User: The target is a sulfurtransferase TusA family protein: MPVVRAKKEIRGLGNGDILEILATDPGSVKDIPAWANRVGHEFLETVDEDGLFRHYVKKSQKEEA

The starting antibody Fv, with HC and LC each numbered sequentially, is: VH: EVQLQQFGAELVKPGASVKISCKASGYTFTDDLMDWVKQSHGKSLEWIGDIFPGNGDTVYNQKFKGKATLTVDKSSSTAYMELRSLTSEDTAIYYCAREGDYGMEHWGQGTSVTVSS VL: DIVMTQSPSSLSVSAGEKVTMSCKSSQSLGSSFFGKGGAAWYQQKPGQPPKLLISGASDRLSGVPDRFTGSGSGTDFTLTISSVQAEDLAVYYCQNLTFSIPTFGAGTKLELK

Computed backbone of the complex, before any changes:
Amino acid sequence: MPVVRAKKEIRGLGNGDILEILATDPGSVKDIPAWANRVGHEFLETVDEDGLFRHYVKKSQKEEA
Amino acid sequence: EVQLQQFGAELVKPGASVKISCKASGYTFTDDLMDWVKQSHGKSLEWIGDIFPGNGDTVYNQKFKGKATLTVDKSSSTAYMELRSLTSEDTAIYYCAREGDYGMEHWGQGTSVTVSS
Amino acid sequence: DIVMTQSPSSLSVSAGEKVTMSCKSSQSLGSSFFGKGGAAWYQQKPGQPPKLLISGASDRLSGVPDRFTGSGSGTDFTLTISSVQAEDLAVYYCQNLTFSIPTFGAGTKLELK
Repeated sequence: MPVVRAKKEIRGLGNGDILEILATDPGSVKDIPAWANRVGHEFLETVDEDGLFRHYVKKSQKEEA
Repeated sequence: EVQLQQFGAELVKPGASVKISCKASGYTFTDDLMDWVKQSHGKSLEWIGDIFPGNGDTVYNQKFKGKATLTVDKSSSTAYMELRSLTSEDTAIYYCAREGDYGMEHWGQGTSVTVSS
Repeated sequence: DIVMTQSPSSLSVSAGEKVTMSCKSSQSLGSSFFGKGGAAWYQQKPGQPPKLLISGASDRLSGVPDRFTGSGSGTDFTLTISSVQAEDLAVYYCQNLTFSIPTFGAGTKLELK
């Protein structure tokens, strides 16, 4: 689940839409919120389902290059 | 087999505009970002911006805002970049590249733009 | 923007020798989510577009020979060619592969003696 896929997938969403990122690596619990904050999207929550992490990020209207 | 077809050369005068094309085949054009990259005379690479062909959404490197405009034609699976107000500093090879899961995995052969007086 | 600094600018070696080249980033590219870090390496042979060799600091793309090894993390990344062949004559670029905009190093030119 590389960073490149997440960047690509959120580009196909409309502003206010929510991206669900599925991960099994516990490191994702720290890295996904850090990514969302860095790129100007809104991290909403992580749900841990027996080692399957579901991360929810809301697309923002920030202008960034 | 993913292919990005670019045409080889453009000779243009200062102050003019040029529109270069990148025809994609071998994948679903609307599903992947198309990047544009400048390379001046075999020197380092500069990212210009990208476009998501599915909805036309673009992101530009701030350095190229006002210089480059990225568009697509979904019916022909073709990406375009227009460069305006050309100067000698715009002389370079311009690549299109498909963003895959690991980075810019597929590149066109490049279009050489030469701006001369 | 993340600045990618490559060294040396050129290398001249004989076929069969081991070469190592460096890429340093102005900010950490490391993430435990994506392994050792968000660096990519491209090979550009004369007259050709760049070719992606390594992603995620160390992951070889399909069809890339085993002699190419990416390593490093954080801000320090290395591309190693264990036994240089004539076909490896190229300029090698590193790229930040992070959530920032793509930026590239100035390249390391590999020449054969």

Advisor: All structures and binding effects here are computed by a prediction model, not measured in a laboratory.

User: The first step is HC Asp50Ser in CDR-H2, where the aspartate forms a salt bridge with target Arg11. What happens?

Advisor: Predicted affinity falls sharply, and no reliable pose emerges. Serine is short and uncharged, so losing that bridge probably removes an anchor. The start remains the incumbent.

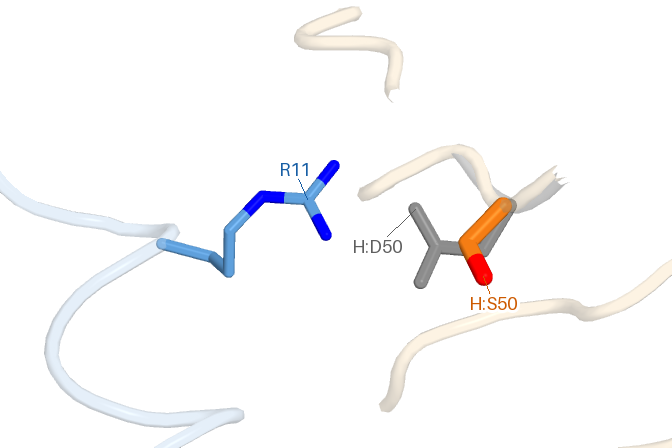
HC Asp50Ser overlaid on the earlier pose beside target Arg11, with the old side chain gray, the new orange and the target blue. Each close-up shows one of several predicted models, with close polar atoms joined by dashes; the text follows the consensus of the predictions, so the two can differ.

User: What about HC Asp50Tyr and Glu99Val with LC Ser31Arg and Ile101Tyr? Besides the Asp50 bridge, Glu99 packs against target Val4, Ser31 hydrogen-bonds to target Asp31, and Ile101 has no steady contact.

Advisor: This scores below the incumbent, with an uncertain pose. Losing Asp50 may matter again, but the mutations cannot be separated.

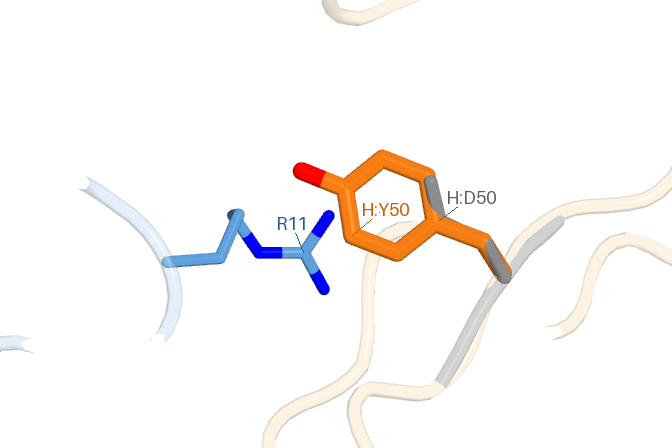
HC Asp50Tyr overlaid on the earlier pose beside target Arg11.

User: And LC Thr98Ala in CDR-L3? The threonine has a backbone hydrogen bond with target Lys7.

Advisor: Predicted affinity rises, making this the incumbent. Alanine only grazes target Val3 and Trp35. LC Ser100 loses its bond to target Lys7, but HC Glu99 gains a salt bridge there. A smaller side chain may let the loops settle better.

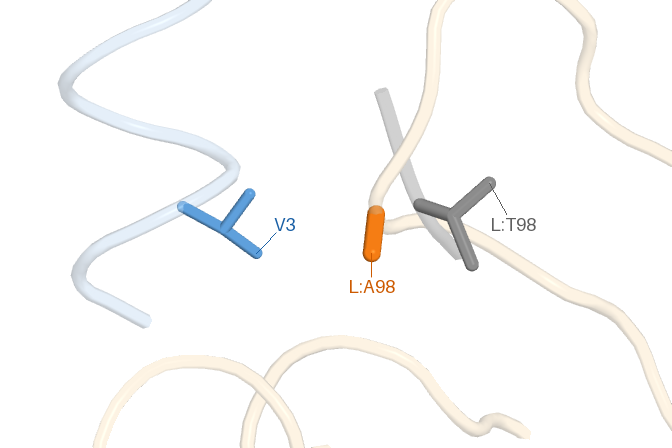
LC Thr98Ala beside target Val3.

User: In CDR-L1, LC Gly30 brushes target Asp31, while LC Phe33 lies against target Pro2, Ala23, Asp25, Gly27, Ser28, Asp31 and Ile32. How do Gly30Tyr and Phe33Met fare together?

Advisor: They score far below the incumbent and cannot be placed reliably. Replacing glycine with a bulky ring could distort the loop, though neither mutation is isolated.

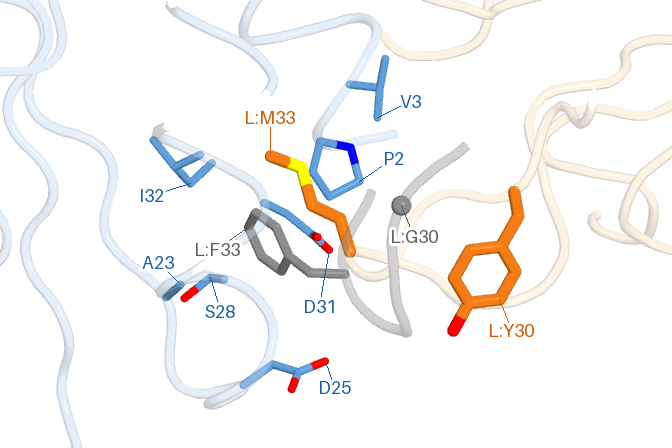
LC Phe33Met and Gly30Tyr with target Pro2, Val3, Ala23, Asp25, Ser28, Asp31 and Ile32.

User: What of LC Ser31His alone? The serine hydrogen-bonds to target Asp31 and the backbone of target Gly27.

Advisor: Predicted affinity falls, leaving the pose unresolved. Those bonds may depend on a small polar residue fitting close to the helix.

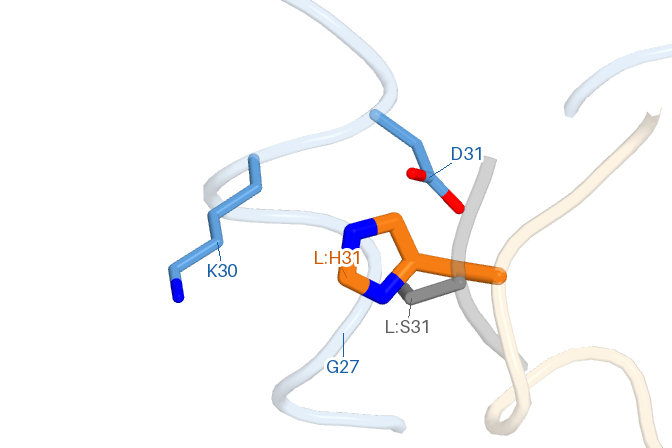
LC Ser31His with target Gly27, Lys30 and Asp31.

User: Next is HC Val59Glu with LC Gln27Glu, Ala39Leu and Ile101His. Val59 rests against target Arg11, Gln27 skims target Arg38, and the others make no lasting contact.

Advisor: The combination scores above the incumbent and replaces it. LC Glu27 forms a salt bridge with target Arg38, HC Glu59 packs against target Arg11 and Lys62, and LC Leu39 and His101 remain out of contact. Acids plausibly suit these basic neighbors, but the credit is shared.

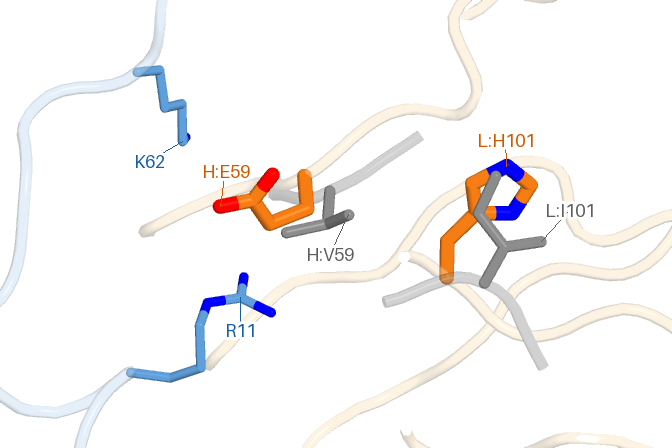
HC Val59Glu and LC Ile101His with target Arg11 and Lys62.

User: Consider HC Tyr102Ile with LC Gly30His, Ser31Glu and Gly38Asn. Ser31 hydrogen-bonds to target Asp31, which Gly30 brushes. Tyr102 grazes target Met1, and Gly38 target Met1 and Val3.

Advisor: Predicted affinity falls. LC Glu31 makes only slight contact with target Asp31, and the other new residues make no steady contact. Repulsion between the acids or the loss of flexible glycines could contribute.

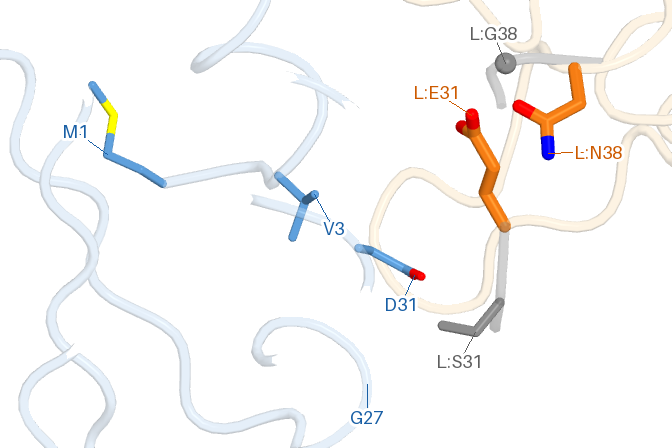
LC Ser31Glu and Gly38Asn with target Met1, Val3, Gly27 and Asp31.

User: How about HC Leu33Tyr in CDR-H1, where leucine packs against target Lys7 and Arg11?

Advisor: It scores far below the incumbent. Tyrosine contacts target Lys8 and hydrogen-bonds to target Arg11, but HC Phe52 loses its packing on target Arg11 and Gly12. The larger ring seems to displace a useful neighbor.

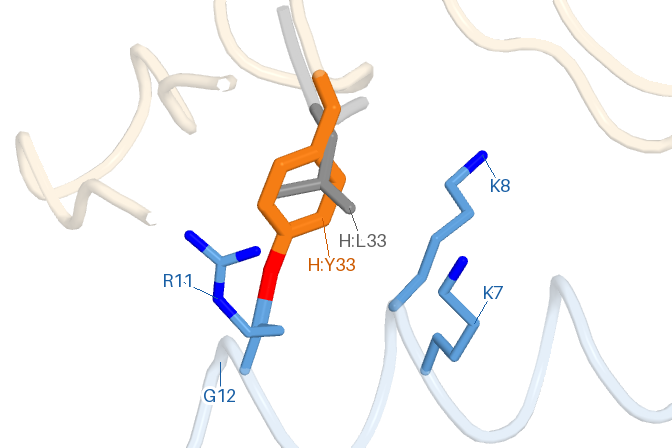
HC Leu33Tyr with target Lys7, Lys8, Arg11 and Gly12.

User: And HC Asp50Glu with LC Leu97Gln? Asp50 bridges to target Arg11, and Leu97 has a backbone hydrogen bond with target Lys7.

Advisor: Predicted affinity falls steeply. HC Glu50 bridges to both target Lys7 and Arg11, while LC Gln97 loses the backbone bond and just brushes target Val4. Side-chain length may matter alongside charge at HC 50, though either mutation could be responsible.

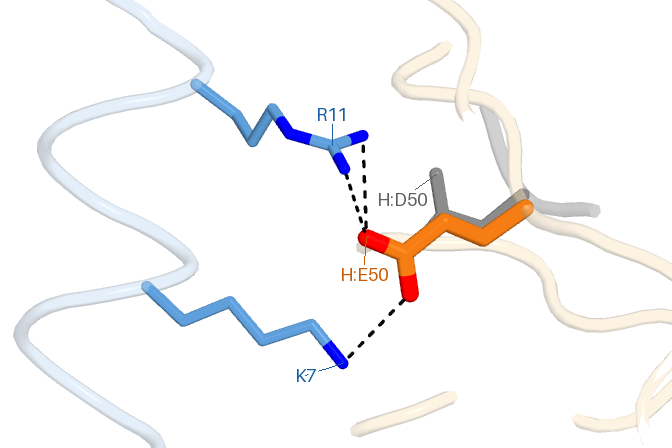
HC Asp50Glu with target Lys7 and Arg11.

User: This step pairs LC Phe33Glu with LC Pro102Asp. Phe33 covers target Ala23, Asp25, Ser28 and Ile32, while Pro102 grazes target Lys7.

Advisor: Predicted affinity rises, and the pair joins the incumbent. LC Asp102 forms a salt bridge with target Lys7. LC Glu33 makes a backbone hydrogen bond with target Asp25, despite their like charges. The new bridge may outweigh that repulsion, but neither mutation is tested alone.

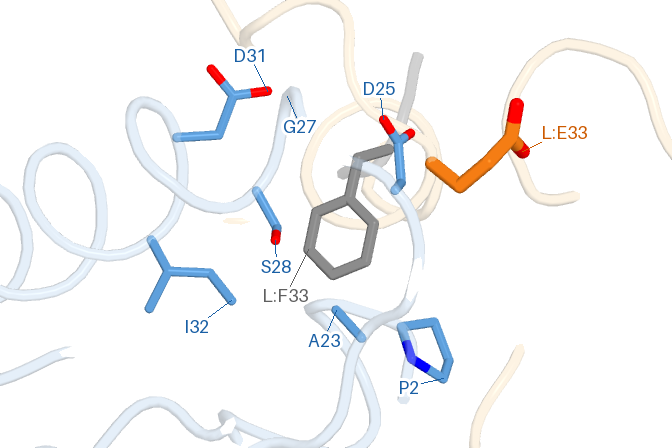
LC Phe33Glu with target Pro2, Ala23, Asp25, Gly27, Ser28, Asp31 and Ile32.

User: What does HC Leu33Tyr do in this background, where leucine packs only against target Arg11?

Advisor: It scores below the incumbent. Tyrosine again hydrogen-bonds to target Arg11, but HC Phe52 loses its packing and HC Asn55 its bond to that arginine's backbone. The repeat supports crowding as the cause.

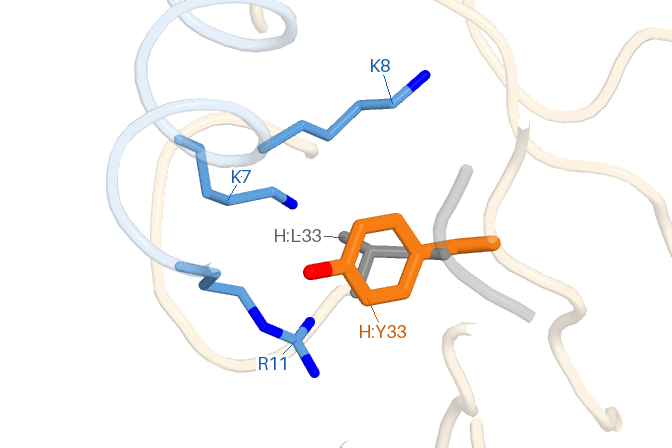
HC Leu33Tyr with target Lys7, Lys8 and Arg11.

User: Now take HC Phe52Arg, Glu99Gly and Gly100Val with LC Phe99His. Phe52 covers target Arg11 and Gly12, Glu99 contacts target Val4 and bridges to target Lys7, and Gly100 skims target Val4 and Lys8. Phe99 lies against target Trp35, Arg38 and Val39, with a backbone bond to target Lys7.

Advisor: Predicted affinity falls a long way. HC Arg52 bonds to the backbone of target Lys8, which HC Gly99 and Val100 merely brush. LC His99 keeps the backbone bond but packs only on target Arg38. Lost aromatic packing and a lost salt bridge probably add up.

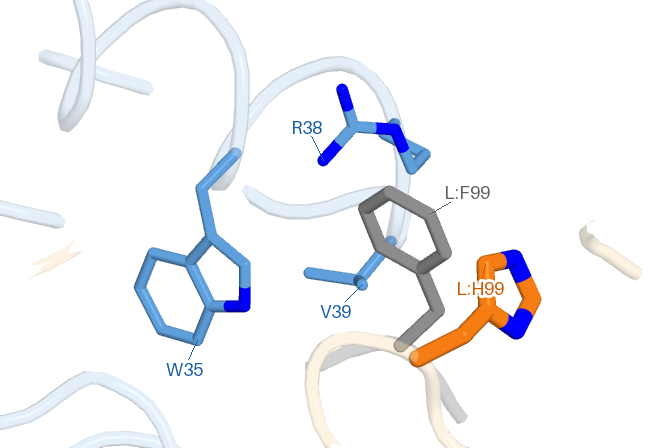
LC Phe99His with target Trp35, Arg38 and Val39.

User: What about LC Ser100Ile, where serine lightly touches target Val39?

Advisor: It scores level with the incumbent, which stays. Isoleucine packs against target Val39, but this hydrophobic contact apparently adds little.

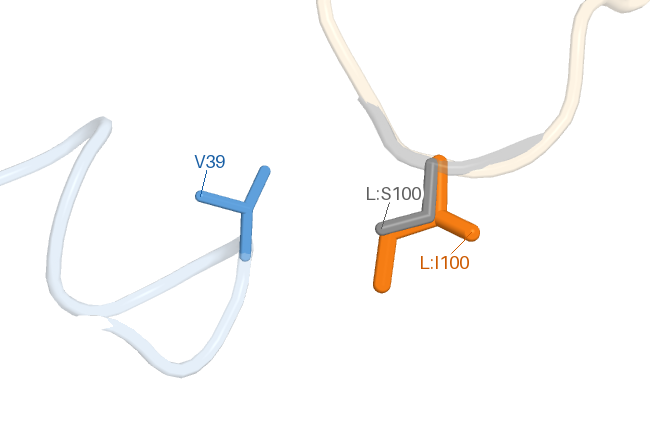
LC Ser100Ile beside target Val39.

User: Suppose HC Glu59Val comes with LC Glu27Gln, Glu33Lys and Ser100Gly. Glu59 and Glu27 bridge to target Lys62 and Arg38 respectively, Glu33 has its backbone bond with target Asp25, and Ser100 grazes target Val39.

Advisor: That scores far below the incumbent. Both bridges vanish, as does a backbone bond between LC Phe34 and target Val3. LC Lys33 and Gly100 keep their predecessors' contacts. The lost acids likely matter, and relieving the repulsion at target Asp25 does not rescue the set.

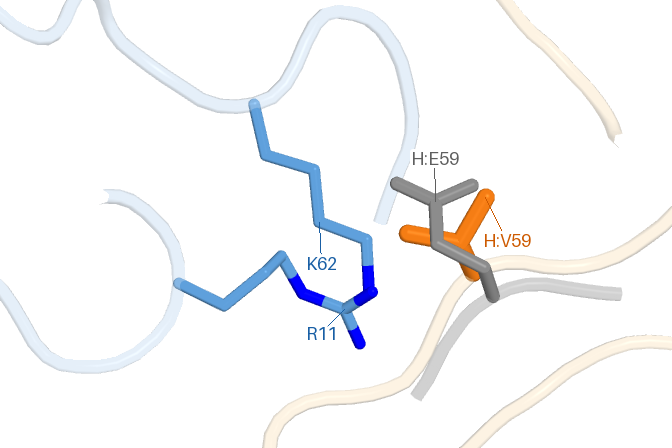
HC Glu59Val with target Arg11 and Lys62.

User: And LC Leu97Ala, whose leucine has that backbone bond with target Lys7?

Advisor: Predicted affinity holds steady, and the incumbent stays. Alanine keeps the bond, suggesting that the main chain matters more here than side-chain bulk.

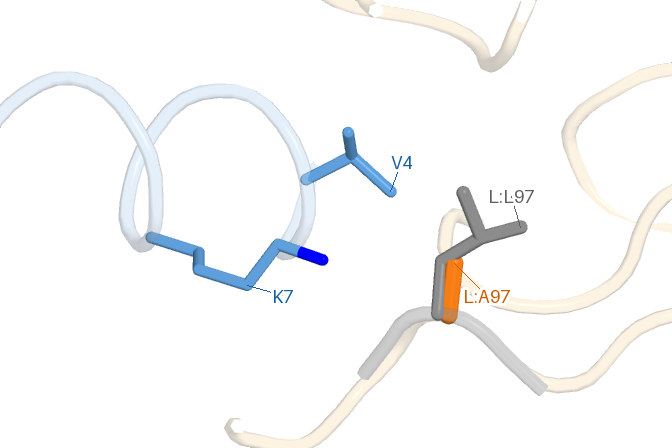
LC Leu97Ala with target Val4 and Lys7.

User: HC Tyr102 in CDR-H3 only skims target Val4. What does Tyr102Arg do?

Advisor: It scores about even with the incumbent and is not kept. Arginine finds no steady partner, so this position seems peripheral.

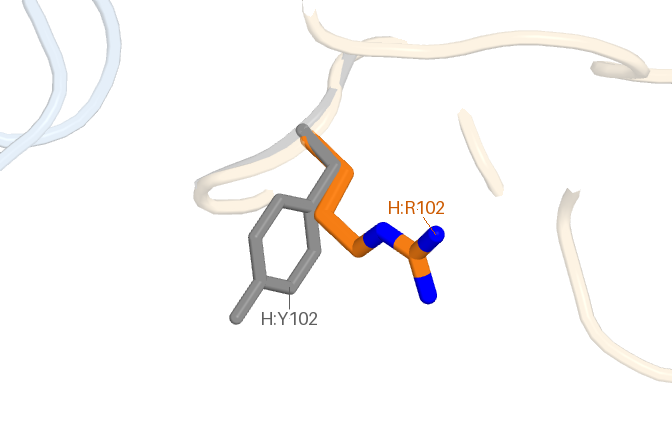
HC Tyr102Arg, with no target residue close enough to draw.

User: What about HC Asp57Pro with HC Gly103Leu? Asp57 bridges to target Arg11 and Lys62 and has a backbone bond with that arginine, while Gly103 grazes target Val4.

Advisor: Predicted affinity falls. HC Pro57 keeps the backbone bond but loses both bridges, and HC Thr58 loses its bond to target Lys62. HC Leu103 packs against target Val4, which probably cannot repay those losses.

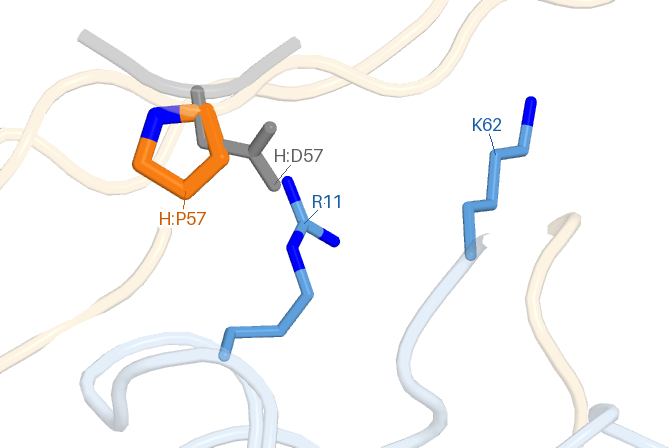
HC Asp57Pro with target Arg11 and Lys62.

User: Which design is best overall?

Advisor: The incumbent from step ten scores far above the start, with a confidently predicted interface. It carries HC Val59Glu and LC Gln27Glu, Phe33Glu, Ala39Leu, Thr98Ala, Ile101His and Pro102Asp.

Its sequence is: VH: EVQLQQFGAELVKPGASVKISCKASGYTFTDDLMDWVKQSHGKSLEWIGDIFPGNGDTEYNQKFKGKATLTVDKSSSTAYMELRSLTSEDTAIYYCAREGDYGMEHWGQGTSVTVSS VL: DIVMTQSPSSLSVSAGEKVTMSCKSSESLGSSEFGKGGLAWYQQKPGQPPKLLISGASDRLSGVPDRFTGSGSGTDFTLTISSVQAEDLAVYYCQNLAFSHDTFGAGTKLELK

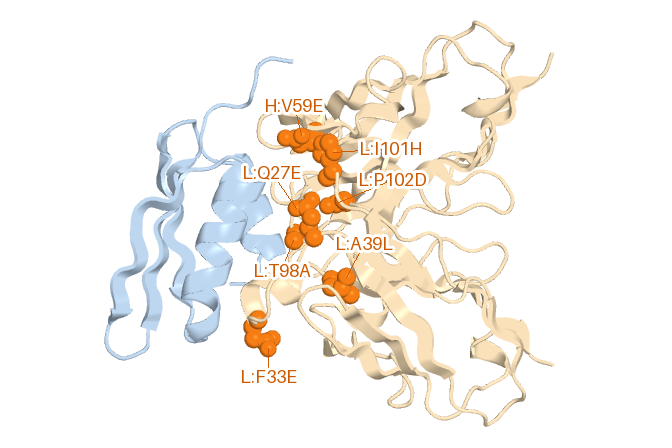
The whole final complex, with the target pale blue, the binder pale orange and side chains that differ from the start as orange spheres.

User: What does this target want from a binder?

Advisor: The predictions favor acids facing its basic residues: HC Asp50 and Asp57 at target Arg11, HC Glu99 and LC Asp102 at target Lys7, HC Asp32 and Asp101 at target Lys8, HC Glu59 at target Lys62, and LC Glu27 at target Arg38. Only Asp50 has support from a single mutation.

Aromatics supply packing: HC Phe52 over target Arg11 and Gly12, LC Phe34 around target Val3, Ile32 and Trp35, and LC Phe99 against target Trp35 and Val39. Small residues are preferred at LC 31 and 98, and leucine over tyrosine at HC 33.

The predictions argue against removing those acids or adding bulk at HC 33 and LC 31. They show little reward for extra hydrophobic contact at LC 100, or for a new contact that displaces established ones.